# Learning from mutations in a SlyA minibinder

The target is the transcriptional regulator SlyA from Methanobacteriaceae.

Target sequence: MEEKKLGFLIANLFNDYTNYMNSYLKEMDLTLSQTRVLLVLALNNGVSIDYLAEKANIGKSSVTKSVKILEKKGFLTKEIDPEDNRRKIVKITKKGKEIQKAALQINNEIEESIISKIGENEIKTLKEQLITLDELIKN

Starting binder sequence: SLEEALERIDSAETEEELHAAVKPAKAYLAANVGDDDDSEDAKRIPEIYARVIKRLHRIREAQQ

Predicted starting complex, target first:
């Protein structure tokens, strides 16, 4: 049986996982990219678009689109950076924090479901190998 | 009421029933929770969606 290449598996898994997560997150009217932006803001509030793109590891255009949508929904605000009036900073609202907590709980529920089907030790090993691969590639 | 919506969420057997139960809960939250609101209703948002996702999971597993 021919074994699929690592790059093919990663690309397919990324697409499949994203679609899977989005099918649950749409009950909250959110996408996975939007939840990543909210998570970064919950951990480090009052940051630039460039910071969000770097820490969420998504393209700047996707971050800009997500910020606009999330602002319209009342989950974040944009303000002039008090340290540099040439740029804007993004802050999470209290409602945004509650939605981000909900998104985190969805992620935890989905992860627990996967663990129950595959096995706790198997998932732990998978996580370790994914971290190792990511460190090898990005360095 | 929100509690009535939660009971319907917990008992939904199809995705259509679940969506119908979630809709009034979302409407309640939209009407009663502002952007910088830290009320008891706002703090229930994570619980509400956890119940929705758990039920959606059960519905989808039953369809396999």
């Amino acid at each position: 049986m021919e074994e699929k290449k690592l790059g093919f598996l990663i690309a397919n898994l990324f697409n499949d996982y994203t679609n899977y997560m989005n099918s649950y997150l749409k009950e909250m009217d959110l996408t996975l990219s939007q939840t990543r932006v909210l998570l970064v803001l919950a951990l480090n509030n009052g940051v630039s678009i460039d910071y969000l793109a770097e820490k969420a590891n998504i393209g700047k255009s996707s971050v800009t689109k997500s910020v606009k949508i999330l602002e319209k929904k009342g989950f974040l605000t944009k303000e002039i950076d008090p340290e540099d009036n040439r740029r804007k900073i993004v802050k999470i609202t209290k409602k945004g924090k509650e939605i981000q907590k909900a998104a985190l709980q969805i992620n935890n529920e989905i992860e627990e479901s996967i663990i129950s089907k595959i096995g706790e030790n198997e998932i732990k090993t998978l996580k370790e190998q994914l971290i190792t691969l990511d460190e090898l590639i990005k360095n | 009421s929100l509690e009535e919506a939660l009971e319907r969420i917990d008992s939904a057997e199809t995705e259509e029933e679940l969506h119908a139960a979630v809709k009034p809960a979302k409407a309640y939250l939209a009407a009663n929770v502002g952007d910088d609101d830290d009320s008891e209703d706002a703090k229930r948002i994570p619980e509400i969606y956890a119940r929705v996702i758990k039920r959606l999971h059960r519905i989808r597993e039953a369809q396999q």

All structures and binding outcomes here are computed predictions, not measurements.

## 1. D36E and V52I

What happens when two binder side chains each grow by one carbon? Loop residue D36 hydrogen-bonds to the backbone of target K94, while V52 in helix 3 rests against target E27.

The pair is predicted to improve binding, and this mutant becomes the parent, the design on which further mutations are made. Both contacts survive, and E36 also reaches target T93. Extra reach may tighten the fit, though either mutation could be responsible.

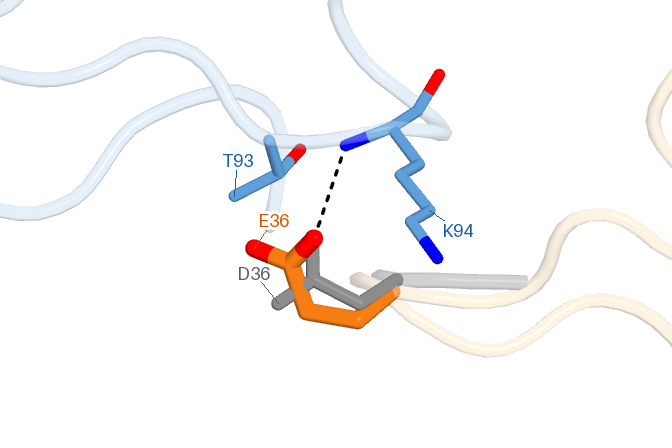
D36E beside target T93 and K94, with the old side chain gray, the new one orange and target residues blue. The close-ups each come from a single predicted structure, whose polar contacts are dashed; the text counts only contacts that most of the models share.

## 2. E36Y, I45E and K54D

How does the binder respond to a ring in its loop and two acids in helix 3? E36 touches target T93 and K94, I45 meets target E98 and I99, and K54 meets target E109.

The result is computed to be strongly unfavorable, so the parent stays. No reliable bound arrangement emerges. Placing acids beside two target glutamates plausibly causes repulsion.

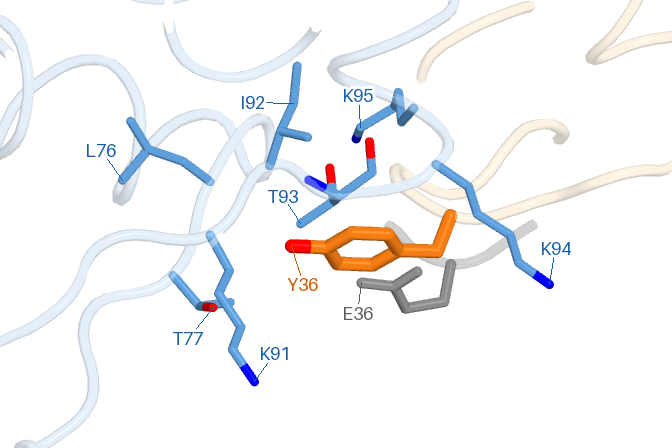
E36Y, with the mutant laid onto the parent's pose, near target T93, K94 and K95.

## 3. G34N and D38E

Does side-chain size matter in the binder's loop? G34 grazes target K95, and D38 forms a salt bridge with target K94.

By the score, this mutant is far inferior. E38 keeps the bridge, but N34 finds no stable partner, and binder V33 and D35 lose contacts with target K95, G74 and T93. The loop may need a backbone shape that glycine adopts more easily.

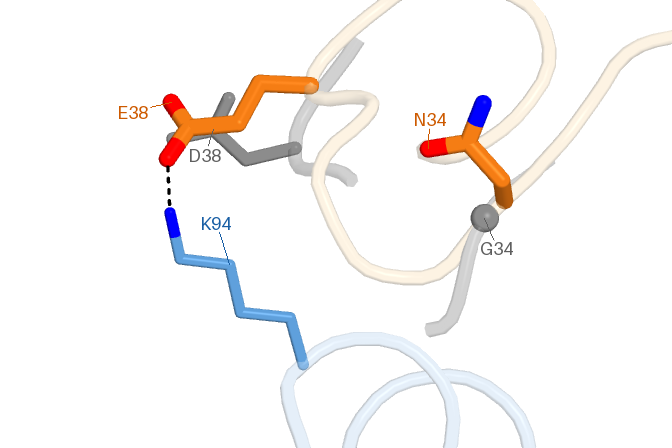
D38E and G34N with target K94.

## 4. G34Y, E36D and I52A

What if one side chain grows while two shrink? In the binder's loop, G34 brushes target K95 and E36 meets target T93 and K94; in helix 3, I52 touches target E27.

Together they are predicted to be very harmful. Y34 and A52 make no lasting contact, and D36 only skims target K94. Despite new contacts elsewhere, binder V33 and D35 suffer the same losses as in mutant 3, again suggesting a role for glycine.

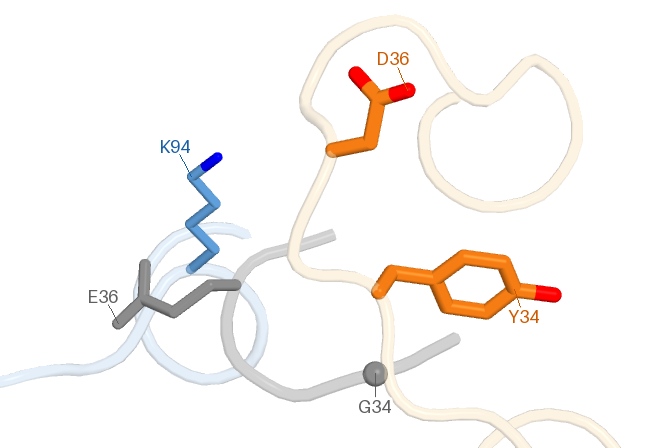
E36D and G34Y near target K94, with the parent laid onto the new pose.

## 5. K26E, I53L and R60F

What comes of replacing two positive charges and reshaping a hydrophobic residue? K26 in binder helix 2 bonds to the backbone of target E27 and pairs with target D29. In helix 3, I53 touches target Y24, E27 and I106, while R60 hydrogen-bonds to target S23 and leans on Y24.

Binding is predicted to be severely impaired, and the binder cannot be placed with confidence. Repulsion between E26 and target D29 is one possible cause; phenylalanine's inability to replace arginine's hydrogen bond is another.

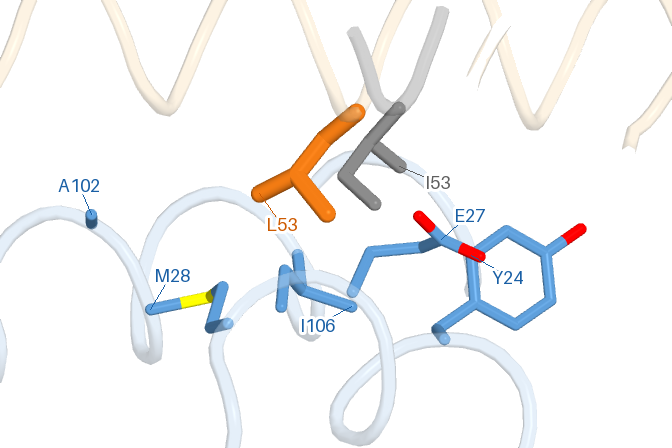
I53L among target Y24, E27, M28, A102 and I106.

## 6. K26L and E36D

How does a neutral residue in helix 2 fare alongside a shorter loop acid? Binder K26 engages target E27 and D29, and E36 touches target T93 and K94.

This combination is computed to be highly unfavorable. L26 touches target M28 but forms neither polar link, and binder E61 loses its bridge to target K117. Since D36 still bonds to target K94, the missing lysine is the likelier cause.

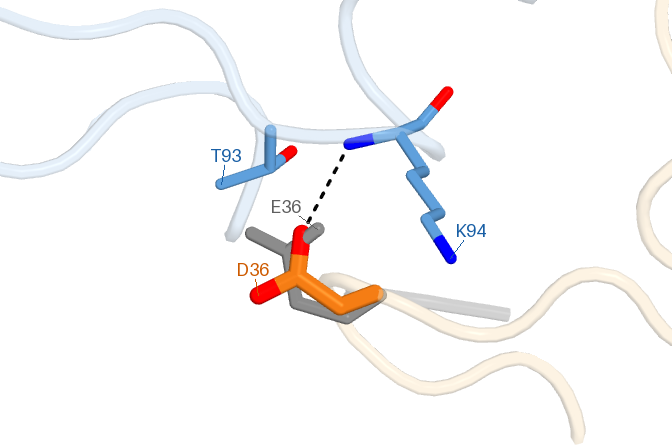
E36D beside target T93 and K94.

## 7. L56M and E61V

What do methionine and valine bring to the end of helix 3? Binder L56 lies against target Y24 and E27, and E61 pairs with target K117.

They are predicted to impair binding greatly. M56 keeps leucine's partners, whereas V61 has no consistent contact. Losing the salt bridge may contribute, as may a lost backbone bond from binder D35 to target T93.

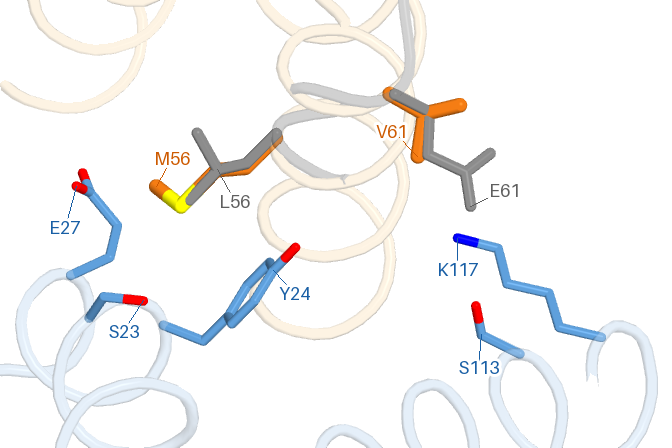
L56M and E61V with target Y24, E27 and K117.

## 8. D35P and P46Y

What follows when the loop gains a proline and helix 3 gives one up? Binder D35 makes backbone hydrogen bonds with target T93, K94 and K95, plus a salt bridge to K95. Binder P46 touches target K101 and A102.

The mutant is superior by the score and becomes the parent. Y46 adds contact with target E98. P35 hardly reaches the target, but the backbones of binder G34 and E36 now bond to target K95. The gain could reflect this rearranged loop, broader packing, or a helix freed of proline.

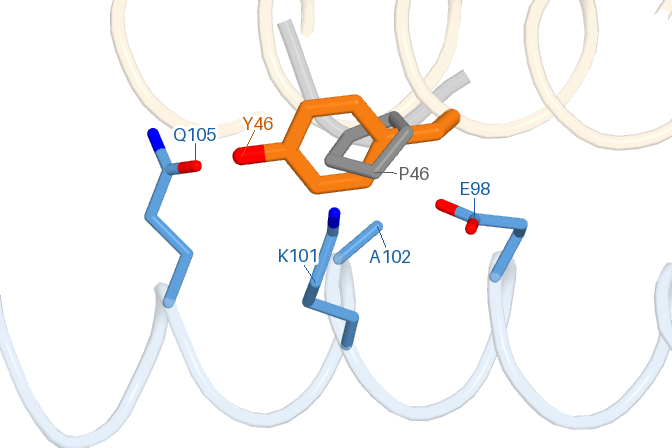
P46Y with target E98, K101, A102 and Q105.

## 9. E13K, E36D and I53T

What is the effect of two loop mutations and a smaller, more polar residue in helix 3? Binder E13 has no regular partner, E36 bonds through its backbone to target K95, and I53 touches target Y24, M28, Q105 and I106.

The set is predicted to be harmless but brings no gain, so the parent stays. K13 remains unengaged, D36 keeps the backbone bond, and T53 retains target M28 and I106. Threonine's branched shape probably preserves enough of isoleucine's fit.

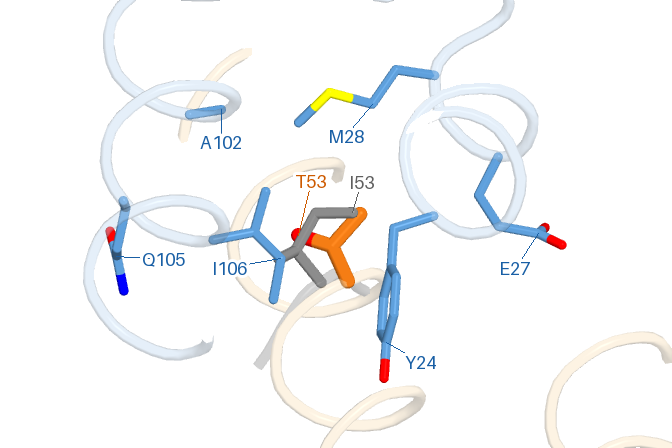
I53T among target Y24, M28, Q105 and I106.

## 10. D37N and Y46F

Does removing a charge and a hydroxyl make a difference? Binder loop residue D37 touches target T93 and bonds to the backbones of K94 and K95. Y46 in helix 3 covers target E98, K101 and A102.

The change is computed to be unfavorable. F46 keeps the ring's contacts, but N37 merely brushes target K95. Aspartate likely suits this spot because backbone NH groups at the start of a helix welcome a negative charge.

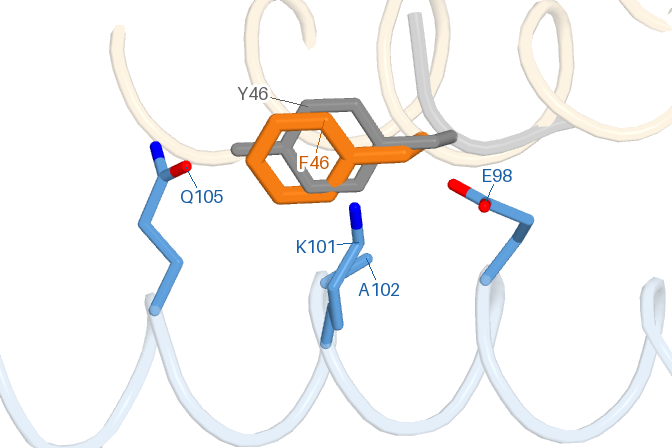
Y46F with target E98, K101, A102 and Q105.

## 11. K26L and H57W

How do more hydrophobic residues fare at two hydrogen-bonding sites? K26 in binder helix 2 holds target E27 and D29. H57 in helix 3 bonds to target Y24, S113 and the backbone of E109.

The pair is predicted to be harmful. L26 disengages, while W57 lies against target Y24 and E109 without histidine's hydrogen bonds. Lost polar links at either site could explain the decline.

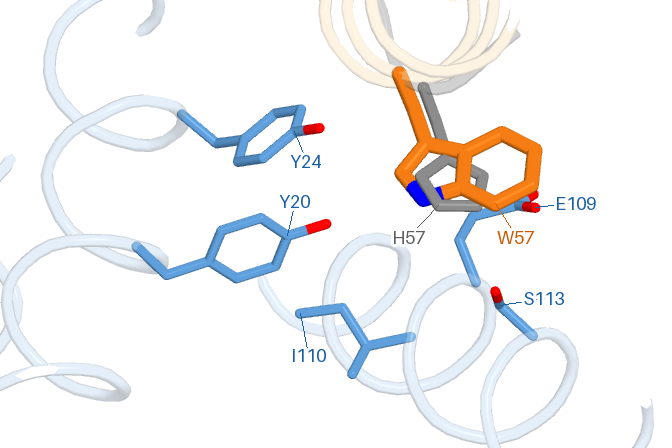
H57W among target Y20, Y24, E109, I110 and S113.

## 12. L56N, R60N and E61I

What if polarity is redistributed near the end of helix 3? Binder L56 and R60 both touch target Y24, while R60 and E61 hydrogen-bond to target S23 and S113, respectively.

This mutant scores as inferior to the parent. N56 still touches target Y24, and N60 now bonds to it, but I61 only grazes target S113. The new bond seemingly cannot repay the loss of both serine links.

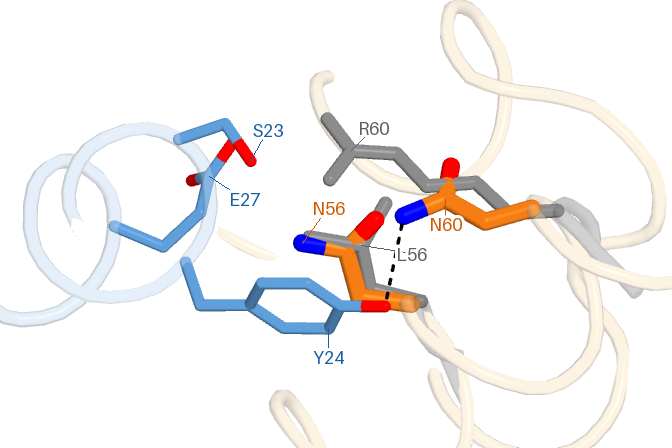
L56N and R60N with target S23, Y24 and E27.

## 13. A42K and A50L

What happens when two alanines in helix 3 grow? Binder A42 nestles against target K94, K95 and E98, and A50 lightly touches target A102 and Q105.

The computed effect is very unfavorable. K42 gains a salt bridge with target E98, and L50 meets target Q105, yet binder G34, E36 and D37 lose contacts with target K95 and T93. Bulk at position 42 may displace the loop.

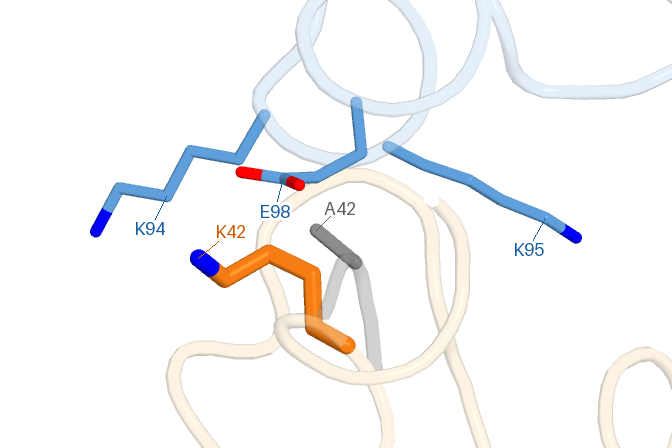
A42K with target K94, K95 and E98.

## 14. E47I, I53T and K54H

How does I53T behave with different companions in helix 3? Binder E47 has no stable partner, I53 touches target Y24, M28, Q105 and I106, and K54 just reaches target E109.

The trio is predicted to be helpful and is carried forward as the parent. H54 lies against target E109 and hydrogen-bonds to it, T53 keeps target M28 and I106, and I47 stays unengaged. Histidine's bond is a plausible reason, though its contribution is not isolated.

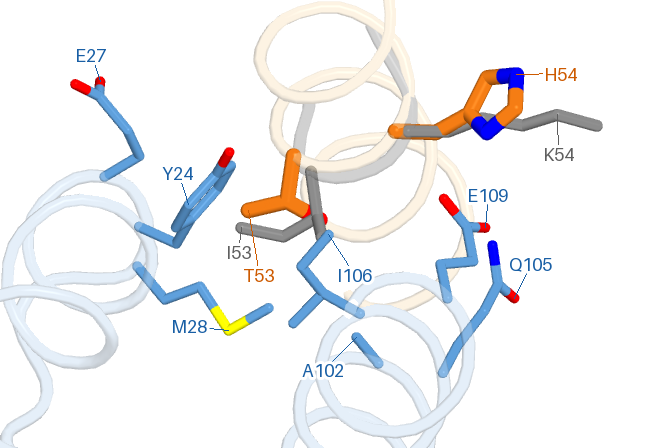
I53T and K54H with target Y24, M28, I106 and E109.

## 15. K43N and Y46N

What do two asparagines do in helix 3? Binder K43 skims target E98, while Y46 covers target E98, K101 and A102 and now bonds to Q105.

The swap is computed to be about neutral, and the parent is retained. N43 remains marginal, while N46 hydrogen-bonds to both the side chain and backbone of target E98. These bonds may offset the missing ring.

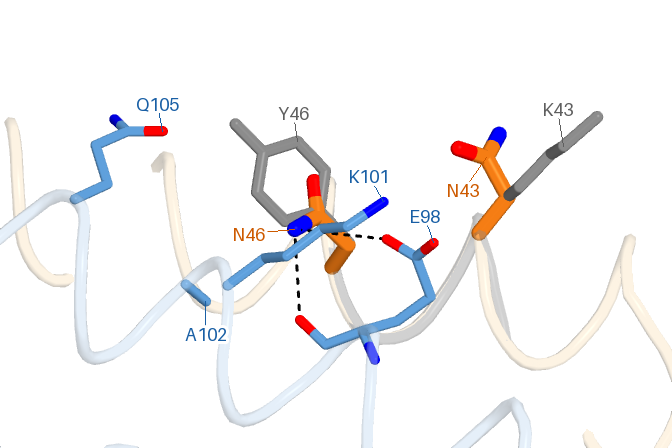
Y46N and K43N with target E98, K101, A102 and Q105.

## 16. D41N and A42M

How do uncharged replacements fare early in helix 3? Binder D41 brushes target K95, and A42 sits against target K94, K95 and E98.

They are predicted to impair binding. N41 loses touch, and although M42 keeps alanine's partners, binder G34, E36 and D37 shed the same contacts as in mutant 13. Crowding at position 42 again seems likely.

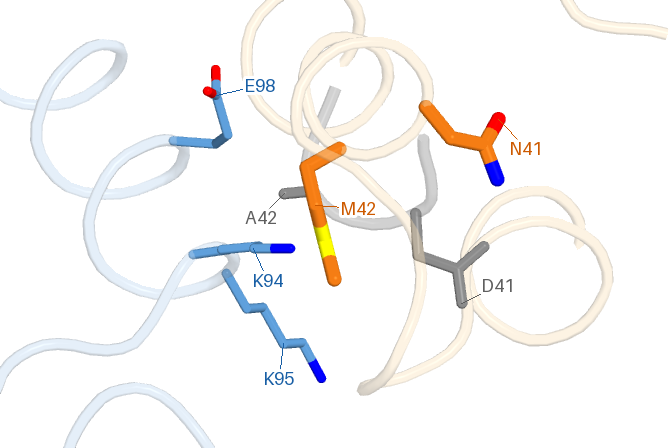
A42M and D41N with target K94, K95 and E98.

## 17. K26N, R60W and E61N

What results from neutralizing three charged binder residues? K26 in helix 2 engages target E27 and D29. In helix 3, R60 meets target S23 and Y24, and E61 pairs with target K117.

The mutant is much inferior by the score. N26 has no lasting contact, W60 rests on target Y20 and S23, and N61 bonds to target S113. These contacts probably cannot replace the lost salt bridges and hydrogen bonds.

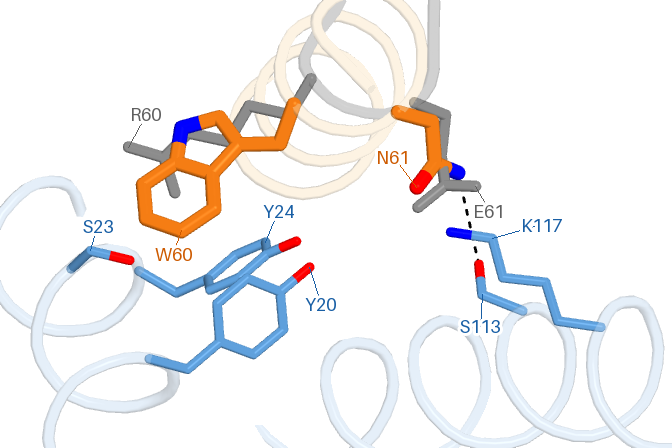
R60W and E61N with target Y20, S23, Y24, S113 and K117.

## 18. A42Y and H54K

What if helix 3 gains a tyrosine and regains its lysine? Binder A42 touches target K94, K95 and E98, and H54 hydrogen-bonds to target E109.

The prediction is that the pair is harmful. K54 forms a salt bridge with target E109, and Y42 touches target K94 and E98, but binder E36 and D37 lose hydrogen bonds. This fits crowding of the loop, although removing histidine may also matter.

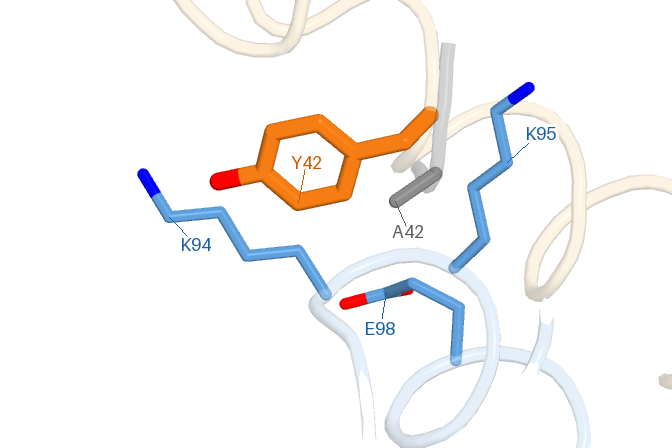
A42Y with target K94, K95 and E98.

## 19. E36D and Y46F

How does Y46F fare with D37 left intact? Binder loop residue E36 bonds through its backbone to target K95. Y46 in helix 3 covers target E98, K101 and A102 and bonds to Q105.

These mutations are predicted to be harmless, with no gain, so the parent stays. D36 keeps the backbone bond, and F46 keeps the packing. The hydroxyl appears dispensable, which points to D37N as the trouble in mutant 10.

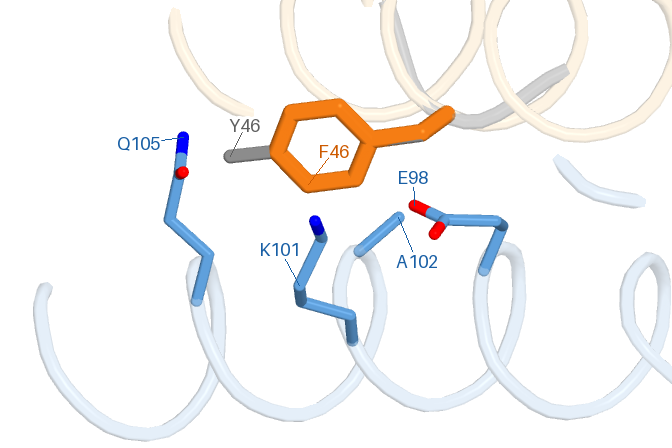
Y46F beside target E98, K101, A102 and Q105.

## What SlyA wants from a binder

The best design is mutant 14, carrying D35P, D36E, P46Y, E47I, V52I, I53T and K54H. It is far superior to the start by the score, and its interface is predicted with confidence.

Final binder sequence: SLEEALERIDSAETEEELHAAVKPAKAYLAANVGPEDDSEDAKRIYIIYARITHRLHRIREAQQ

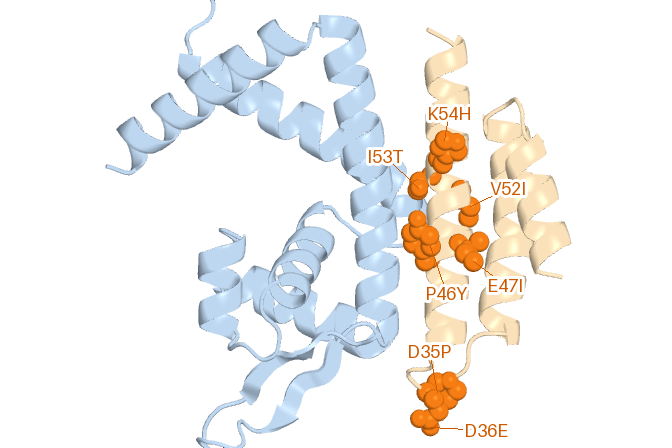
The final complex, with the target pale blue, the binder pale orange and side chains that differ from the start as orange spheres.

The predictions favor a binder helix whose I45, Y49, I52, T53 and L56 cover target Y24, E27, M28, I99 and I106. Binder position 53 accepts either branched isoleucine or threonine, and position 46 accepts an aromatic ring or a hydrogen-bonding asparagine.

Around this patch, they favor matched polar partners: binder K26 for target D29, H54 for target E109, H57 for target Y24 and S113, R60 for target S23, and E61 for target K117. Every mutant replacing binder K26, H57, R60 or E61 is predicted to bind less well, though each carries other mutations too. New acids facing the target's acidic residues also look best avoided.

At target T93 to K95, the predictions favor a close-fitting binder loop, with glycine at 34, backbone hydrogen bonds, and aspartate at 37. Keep nearby position 42 small: each mutant with a larger residue there loses loop contacts and is computed to be unfavorable.